# Reshaping a minibinder against a DUF3052 protein

Our target was a DUF3052 domain-containing protein from Bacteroidota, possibly just one domain of it.

Target sequence: MSKPLYLKMGIKEGCKVAVIHPPEDFATFFSNVPFEITWSEDPSEANLVHFFPKNISNLEEKLFVLQDQIDKEGMIWVSWFKKASKIPTDIDEDIIRDTALNLKLVDVKVCSVSDQYSALKLVIRKHLR

Starting binder, 63 residues: NEKKRLESQYRIALNVVSDASEELAEKALKIDGNPKTAKLIERIGLEIAKLIKAIYEEEIKKQ

The site was a largely helical stretch of the target, from Ser57 to Gln69, with nearby loops. Two binder helices lay against it. Every structure and outcome here reflects a computer's prediction, with nothing measured in a lab. Each round altered the working design, meaning the best one so far.

## Asparagine in place of Leu46

We began on the binder's second helix, where Leu46 packed against the target's Glu60, Glu61 and Phe64. Asparagine entered as a predicted step back. No reliable bound arrangement emerged, probably because a polar amide covers an aromatic ring poorly.

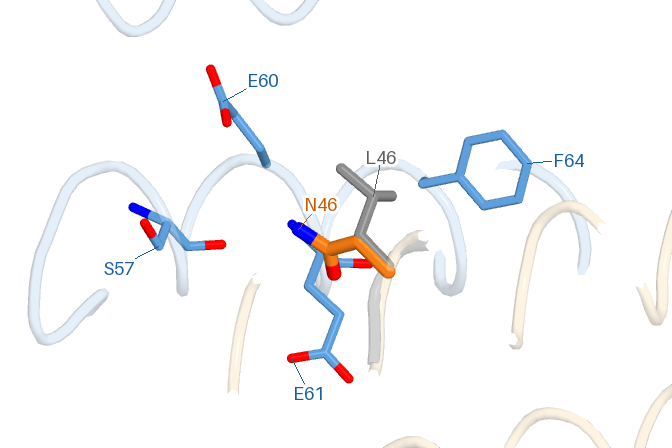
Asparagine in place of Leu46, overlaid on the earlier pose near target Ser57, Glu60, Glu61 and Phe64, with the old side chain gray, the new orange and the target blue. The close-ups each come from a single predicted structure, whose polar contacts are dashed; only those that persist from model to model count as bonds in the text.

## Aspartate in place of Leu46

Next, aspartate replaced that same leucine. Computed against the working design, the outcome was negative for binding. The pose was again uncertain; besides losing greasy surface, this change presumably put negative charge beside the target's glutamates.

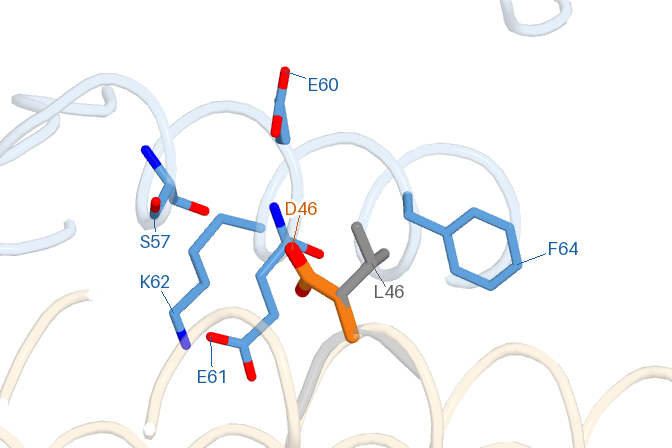
Aspartate in place of Leu46, overlaid on the earlier pose near target Glu60, Glu61 and Phe64.

## Isoleucine in place of Lys53

Further along, the binder's Lys53 lay against target Phe64 and formed a salt bridge with Asp68. On this prediction, isoleucine would make binding weaker. The complex could not be placed confidently. Isoleucine offers hydrocarbon for the ring, but nothing for the acid.

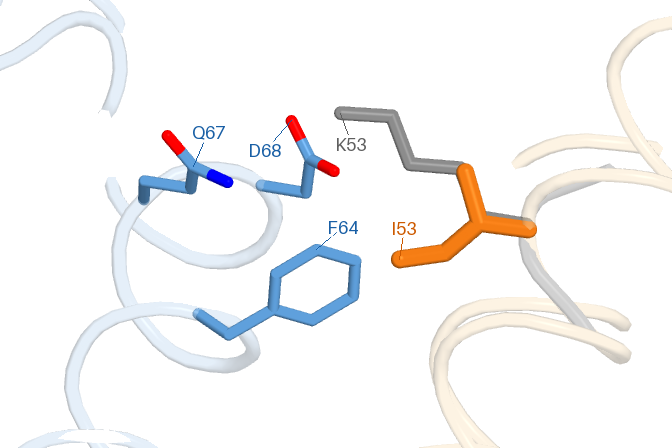
Isoleucine in place of Lys53, overlaid on the earlier pose near target Phe64 and Asp68.

## Tyrosine in place of Ala49

The binder's Ala49 also touched target Phe64. Tyrosine here was a predicted regression. It gave no dependable pose, and I suspect there was too little room for its ring.

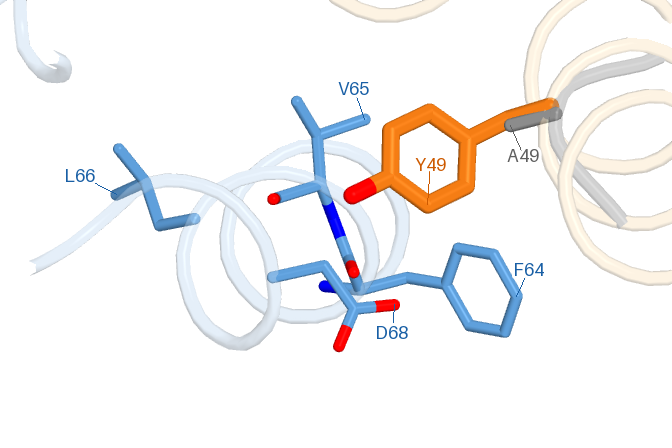
Tyrosine in place of Ala49, overlaid on the earlier pose near target Phe64, Val65 and Asp68.

## Isoleucine in place of Ser18

On the binder's first helix, Ser18 hydrogen-bonded to target Lys62 and nestled against Val65. With isoleucine, computed binding declined. The docking became doubtful, perhaps because a bulkier side chain without a hydroxyl fitted poorly.

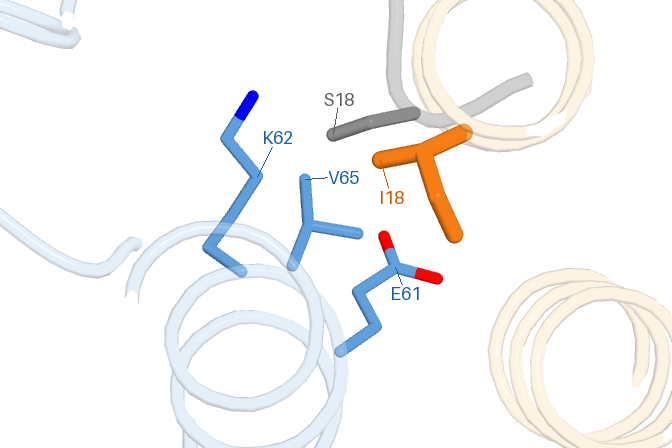
Isoleucine in place of Ser18, near target Glu61, Lys62 and Val65.

## Tyrosine in place of Lys53

We returned to the binder's Lys53, with its contacts to target Phe64 and Asp68. Tyrosine, by this prediction, would weaken binding. No convincing pose appeared. Both replacements lacked positive charge, suggesting that the salt bridge mattered.

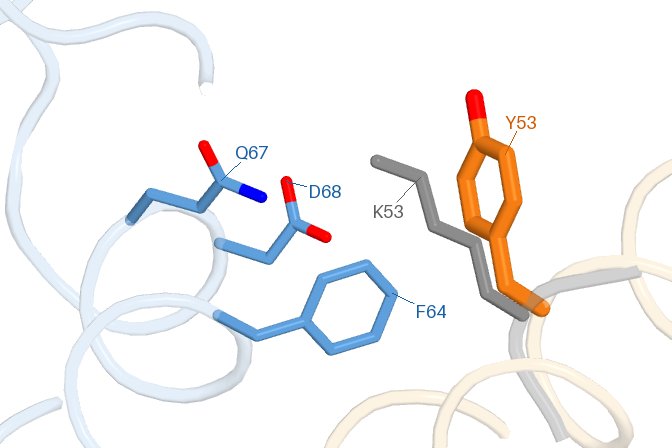
Tyrosine in place of Lys53, near target Phe64, Gln67 and Asp68.

## Phenylalanine in place of Glu22

The binder's Glu22 hydrogen-bonded to target His21 and Asn58, and both packed and paired its charge with Lys62. Phenylalanine went down as a predicted setback. The binding mode was unresolved, plausibly because its ring could replace none of those polar bonds.

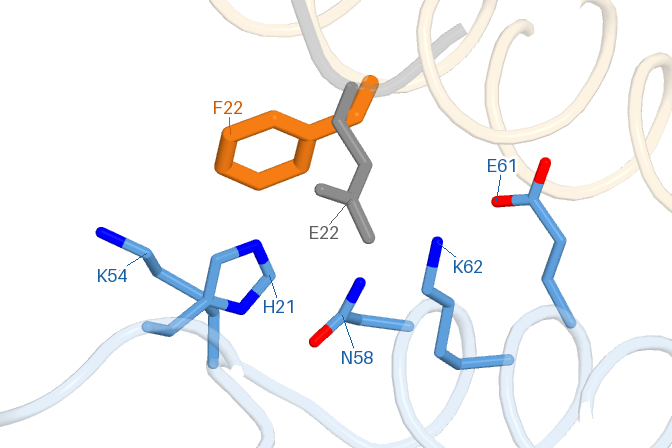
Phenylalanine in place of Glu22, near target His21, Asn58 and Lys62.

## Serine in place of Gly45

Gly45, on the binder's second helix, only grazed target Glu61. For serine, the computed outcome was positive for binding, and we carried it forward. Serine packed against Glu61, while binder Asp19 lost its salt bridge to target Lys62 and binder Ser21 its hydrogen bond to Glu61. Filling a small gap may have outweighed those losses.

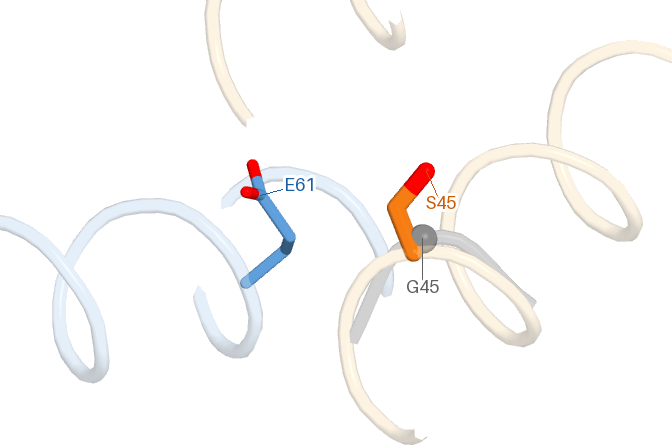
Serine in place of Gly45, beside target Glu61.

## Valine in place of Leu46

The binder's Leu46 now rested on target Glu61 and Phe64. On this prediction, valine would make binding far weaker. It left no trustworthy pose. Greasiness alone seemed insufficient: valine is shorter, branches nearer the backbone and suits helices less well.

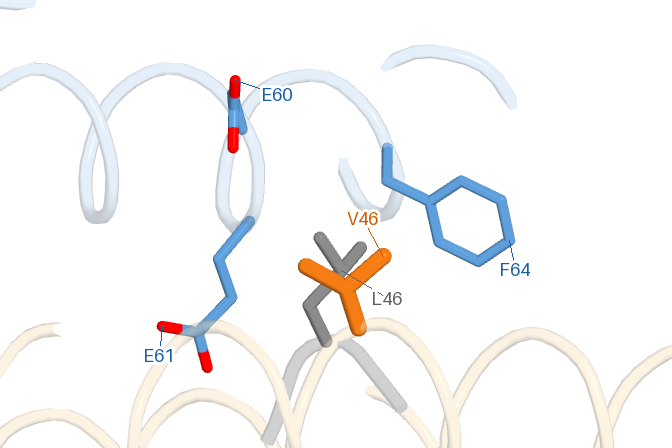
Valine in place of Leu46, near target Glu60, Glu61 and Phe64.

## Histidine in place of Glu42

The binder's Glu42 hydrogen-bonded to target Asn55 and packed against Ser57 and Asn58. Histidine was a large predicted improvement and joined the working design. It kept the packing but hydrogen-bonded to Glu61 instead. The binder's Ser21 and Ser45 also gained hydrogen bonds to Glu61, and its Ser18 a backbone hydrogen bond to target Lys62. Exchanging an acid for a hydrogen-bond donor probably suited Glu61 and helped neighboring contacts settle.

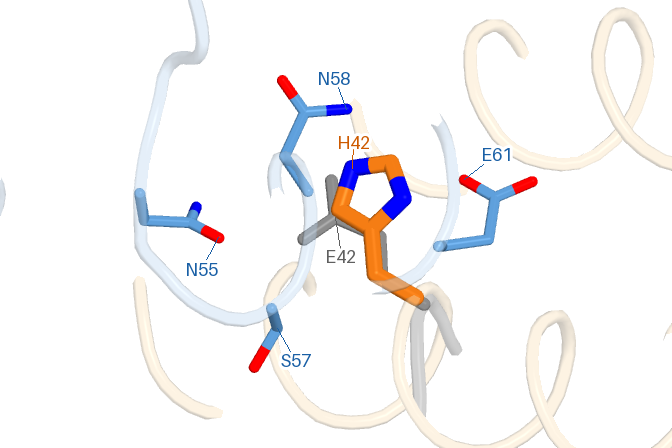
Histidine in place of Glu42, near target Asn55, Ser57, Asn58 and Glu61.

## Arginine in place of Lys39

The binder's Lys39 leaned on target Asn55. With arginine, computed binding was essentially flat, so lysine stayed. Arginine made the same contact, suggesting that either long, basic side chain would serve.

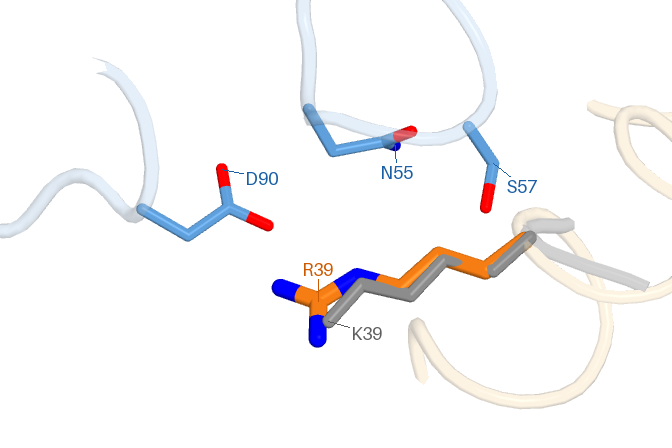
Arginine in place of Lys39, near target Asn55, Ser57 and Asp90.

## Glutamate in place of Arg11

On the binder's first helix, Arg11 hydrogen-bonded to the backbone of target Asp68 and Gln69, and lay against Gln69. Glutamate was predicted to make binding much weaker. No credible pose remained. Glutamate cannot donate hydrogen bonds to backbone carbonyls, and Asp68 may have repelled it.

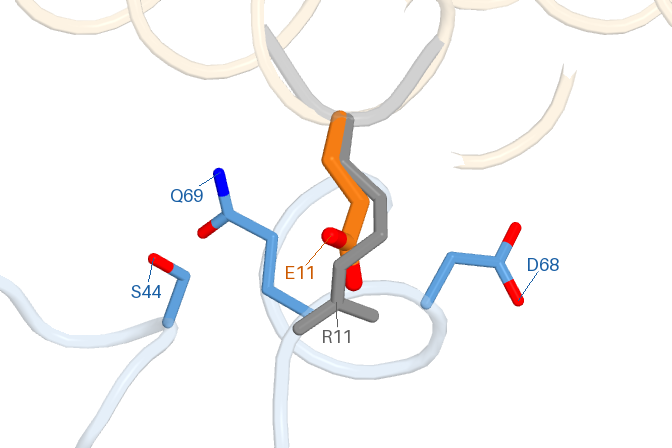
Glutamate in place of Arg11, overlaid on the earlier pose near target Asp68 and Gln69.

## Glutamate in place of Leu29

Leu29, on the same binder helix, had no consistent contact with the target. Glutamate came in as a predicted improvement, and we kept it. It formed a salt bridge with target Lys54, the likely source of the gain.

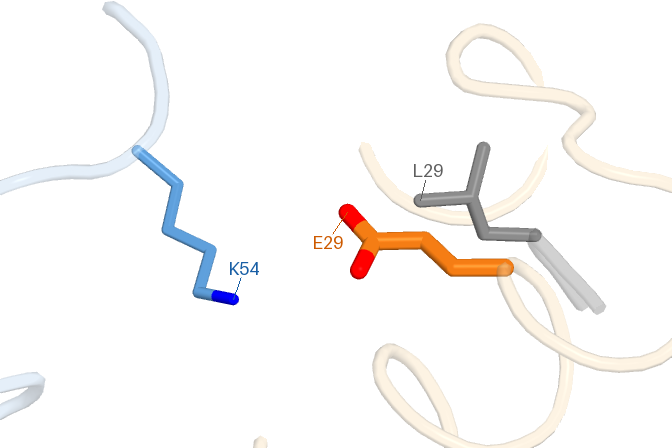
Glutamate in place of Leu29, beside target Lys54.

## Tryptophan in place of Tyr10

The binder's Tyr10 packed against target Asp68 and hydrogen-bonded to it. Tryptophan's computed effect on binding was negative. It retained the packing without the hydrogen bond, and binder Arg11 stopped packing on target Gln69. Tyrosine's hydroxyl and smaller ring apparently fitted better.

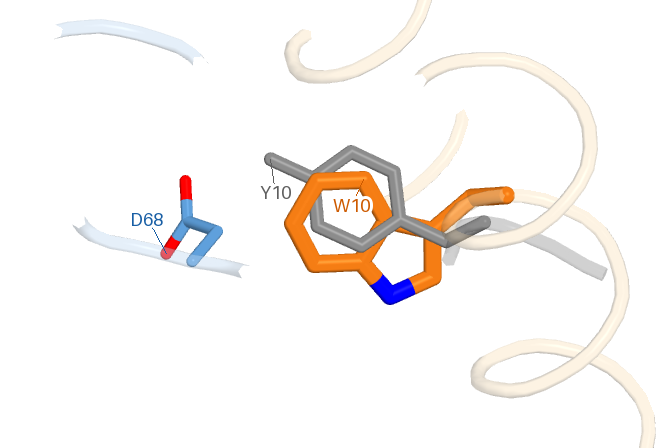
Tryptophan in place of Tyr10, beside target Asp68.

## Arginine in place of Ser18

The binder's Ser18 still touched target Val65 and hydrogen-bonded to Lys62. On this prediction, arginine would weaken binding greatly. The pose lost its definition. As with isoleucine, crowding was a likely cause, here perhaps worsened by positive charge near Lys62.

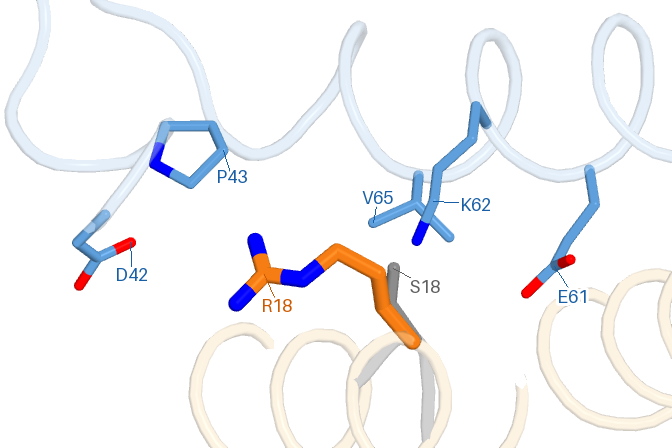
Arginine in place of Ser18, overlaid on the earlier pose near target Glu61, Lys62 and Val65.

## Glycine in place of Ser45

The binder's Ser45 by now packed against target Glu61 and hydrogen-bonded to it. Restoring glycine was a predicted improvement, and it was retained. Glycine scarcely reached Glu61, but an unfavorable approach between that acid and binder Glu22 disappeared, which may explain the gain. Serine had helped before His42 and Glu29 arrived, so the preference here seemed to depend on the rest of the binder.

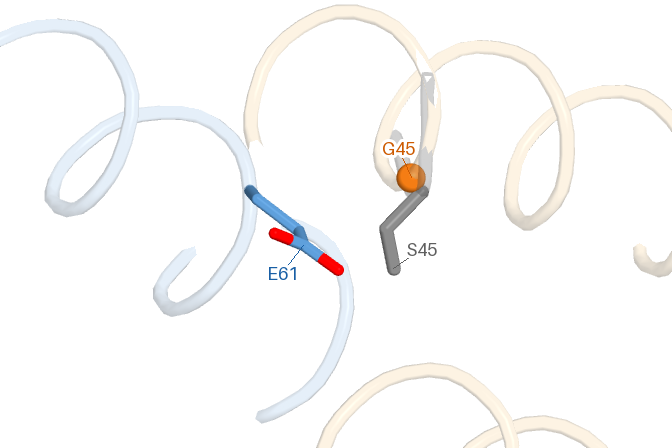
Glycine in place of Ser45, beside target Glu61.

## The resulting design

The overall best design: NEKKRLESQYRIALNVVSDASEELAEKAEKIDGNPKTAKLIHRIGLEIAKLIKAIYEEEIKKQ

It differed from the start only by histidine in place of Glu42 and glutamate in place of Leu29. Its predicted binding was far better, with a confidently modelled interface. That last model did not show Glu29's salt bridge to target Lys54, so treat that contact cautiously.

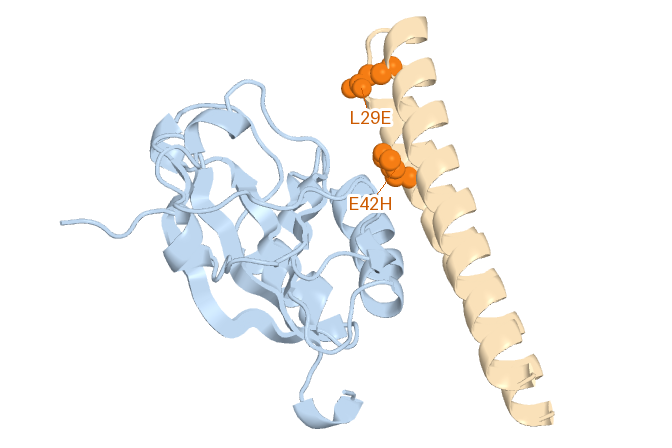
The whole final complex, with the target pale blue, the binder pale orange and side chains differing from the start as orange spheres.

## What this target wants

Around the target's Phe64, the predictions favored leucine at binder position 46, a small alanine at 49, and lysine at 53, which also reached Asp68. Binder Lys50 and Leu14 packed on target Phe64 and Val65 respectively, but went untested.

The favored polar contacts matched binder Tyr10 and Arg11 to the target's Asp68 end, a compact Ser18 and acidic Glu22 to its Lys62, and His42 to its Glu61. An acid was preferred at binder position 29, lysine or arginine served at 39, and glycine suited 45 in the final setting.

The predictions argued against shorter or polar side chains at binder position 46, bulk at 18 or 49, tryptophan at 10, and removing or reversing the charges at 11, 22 and 53.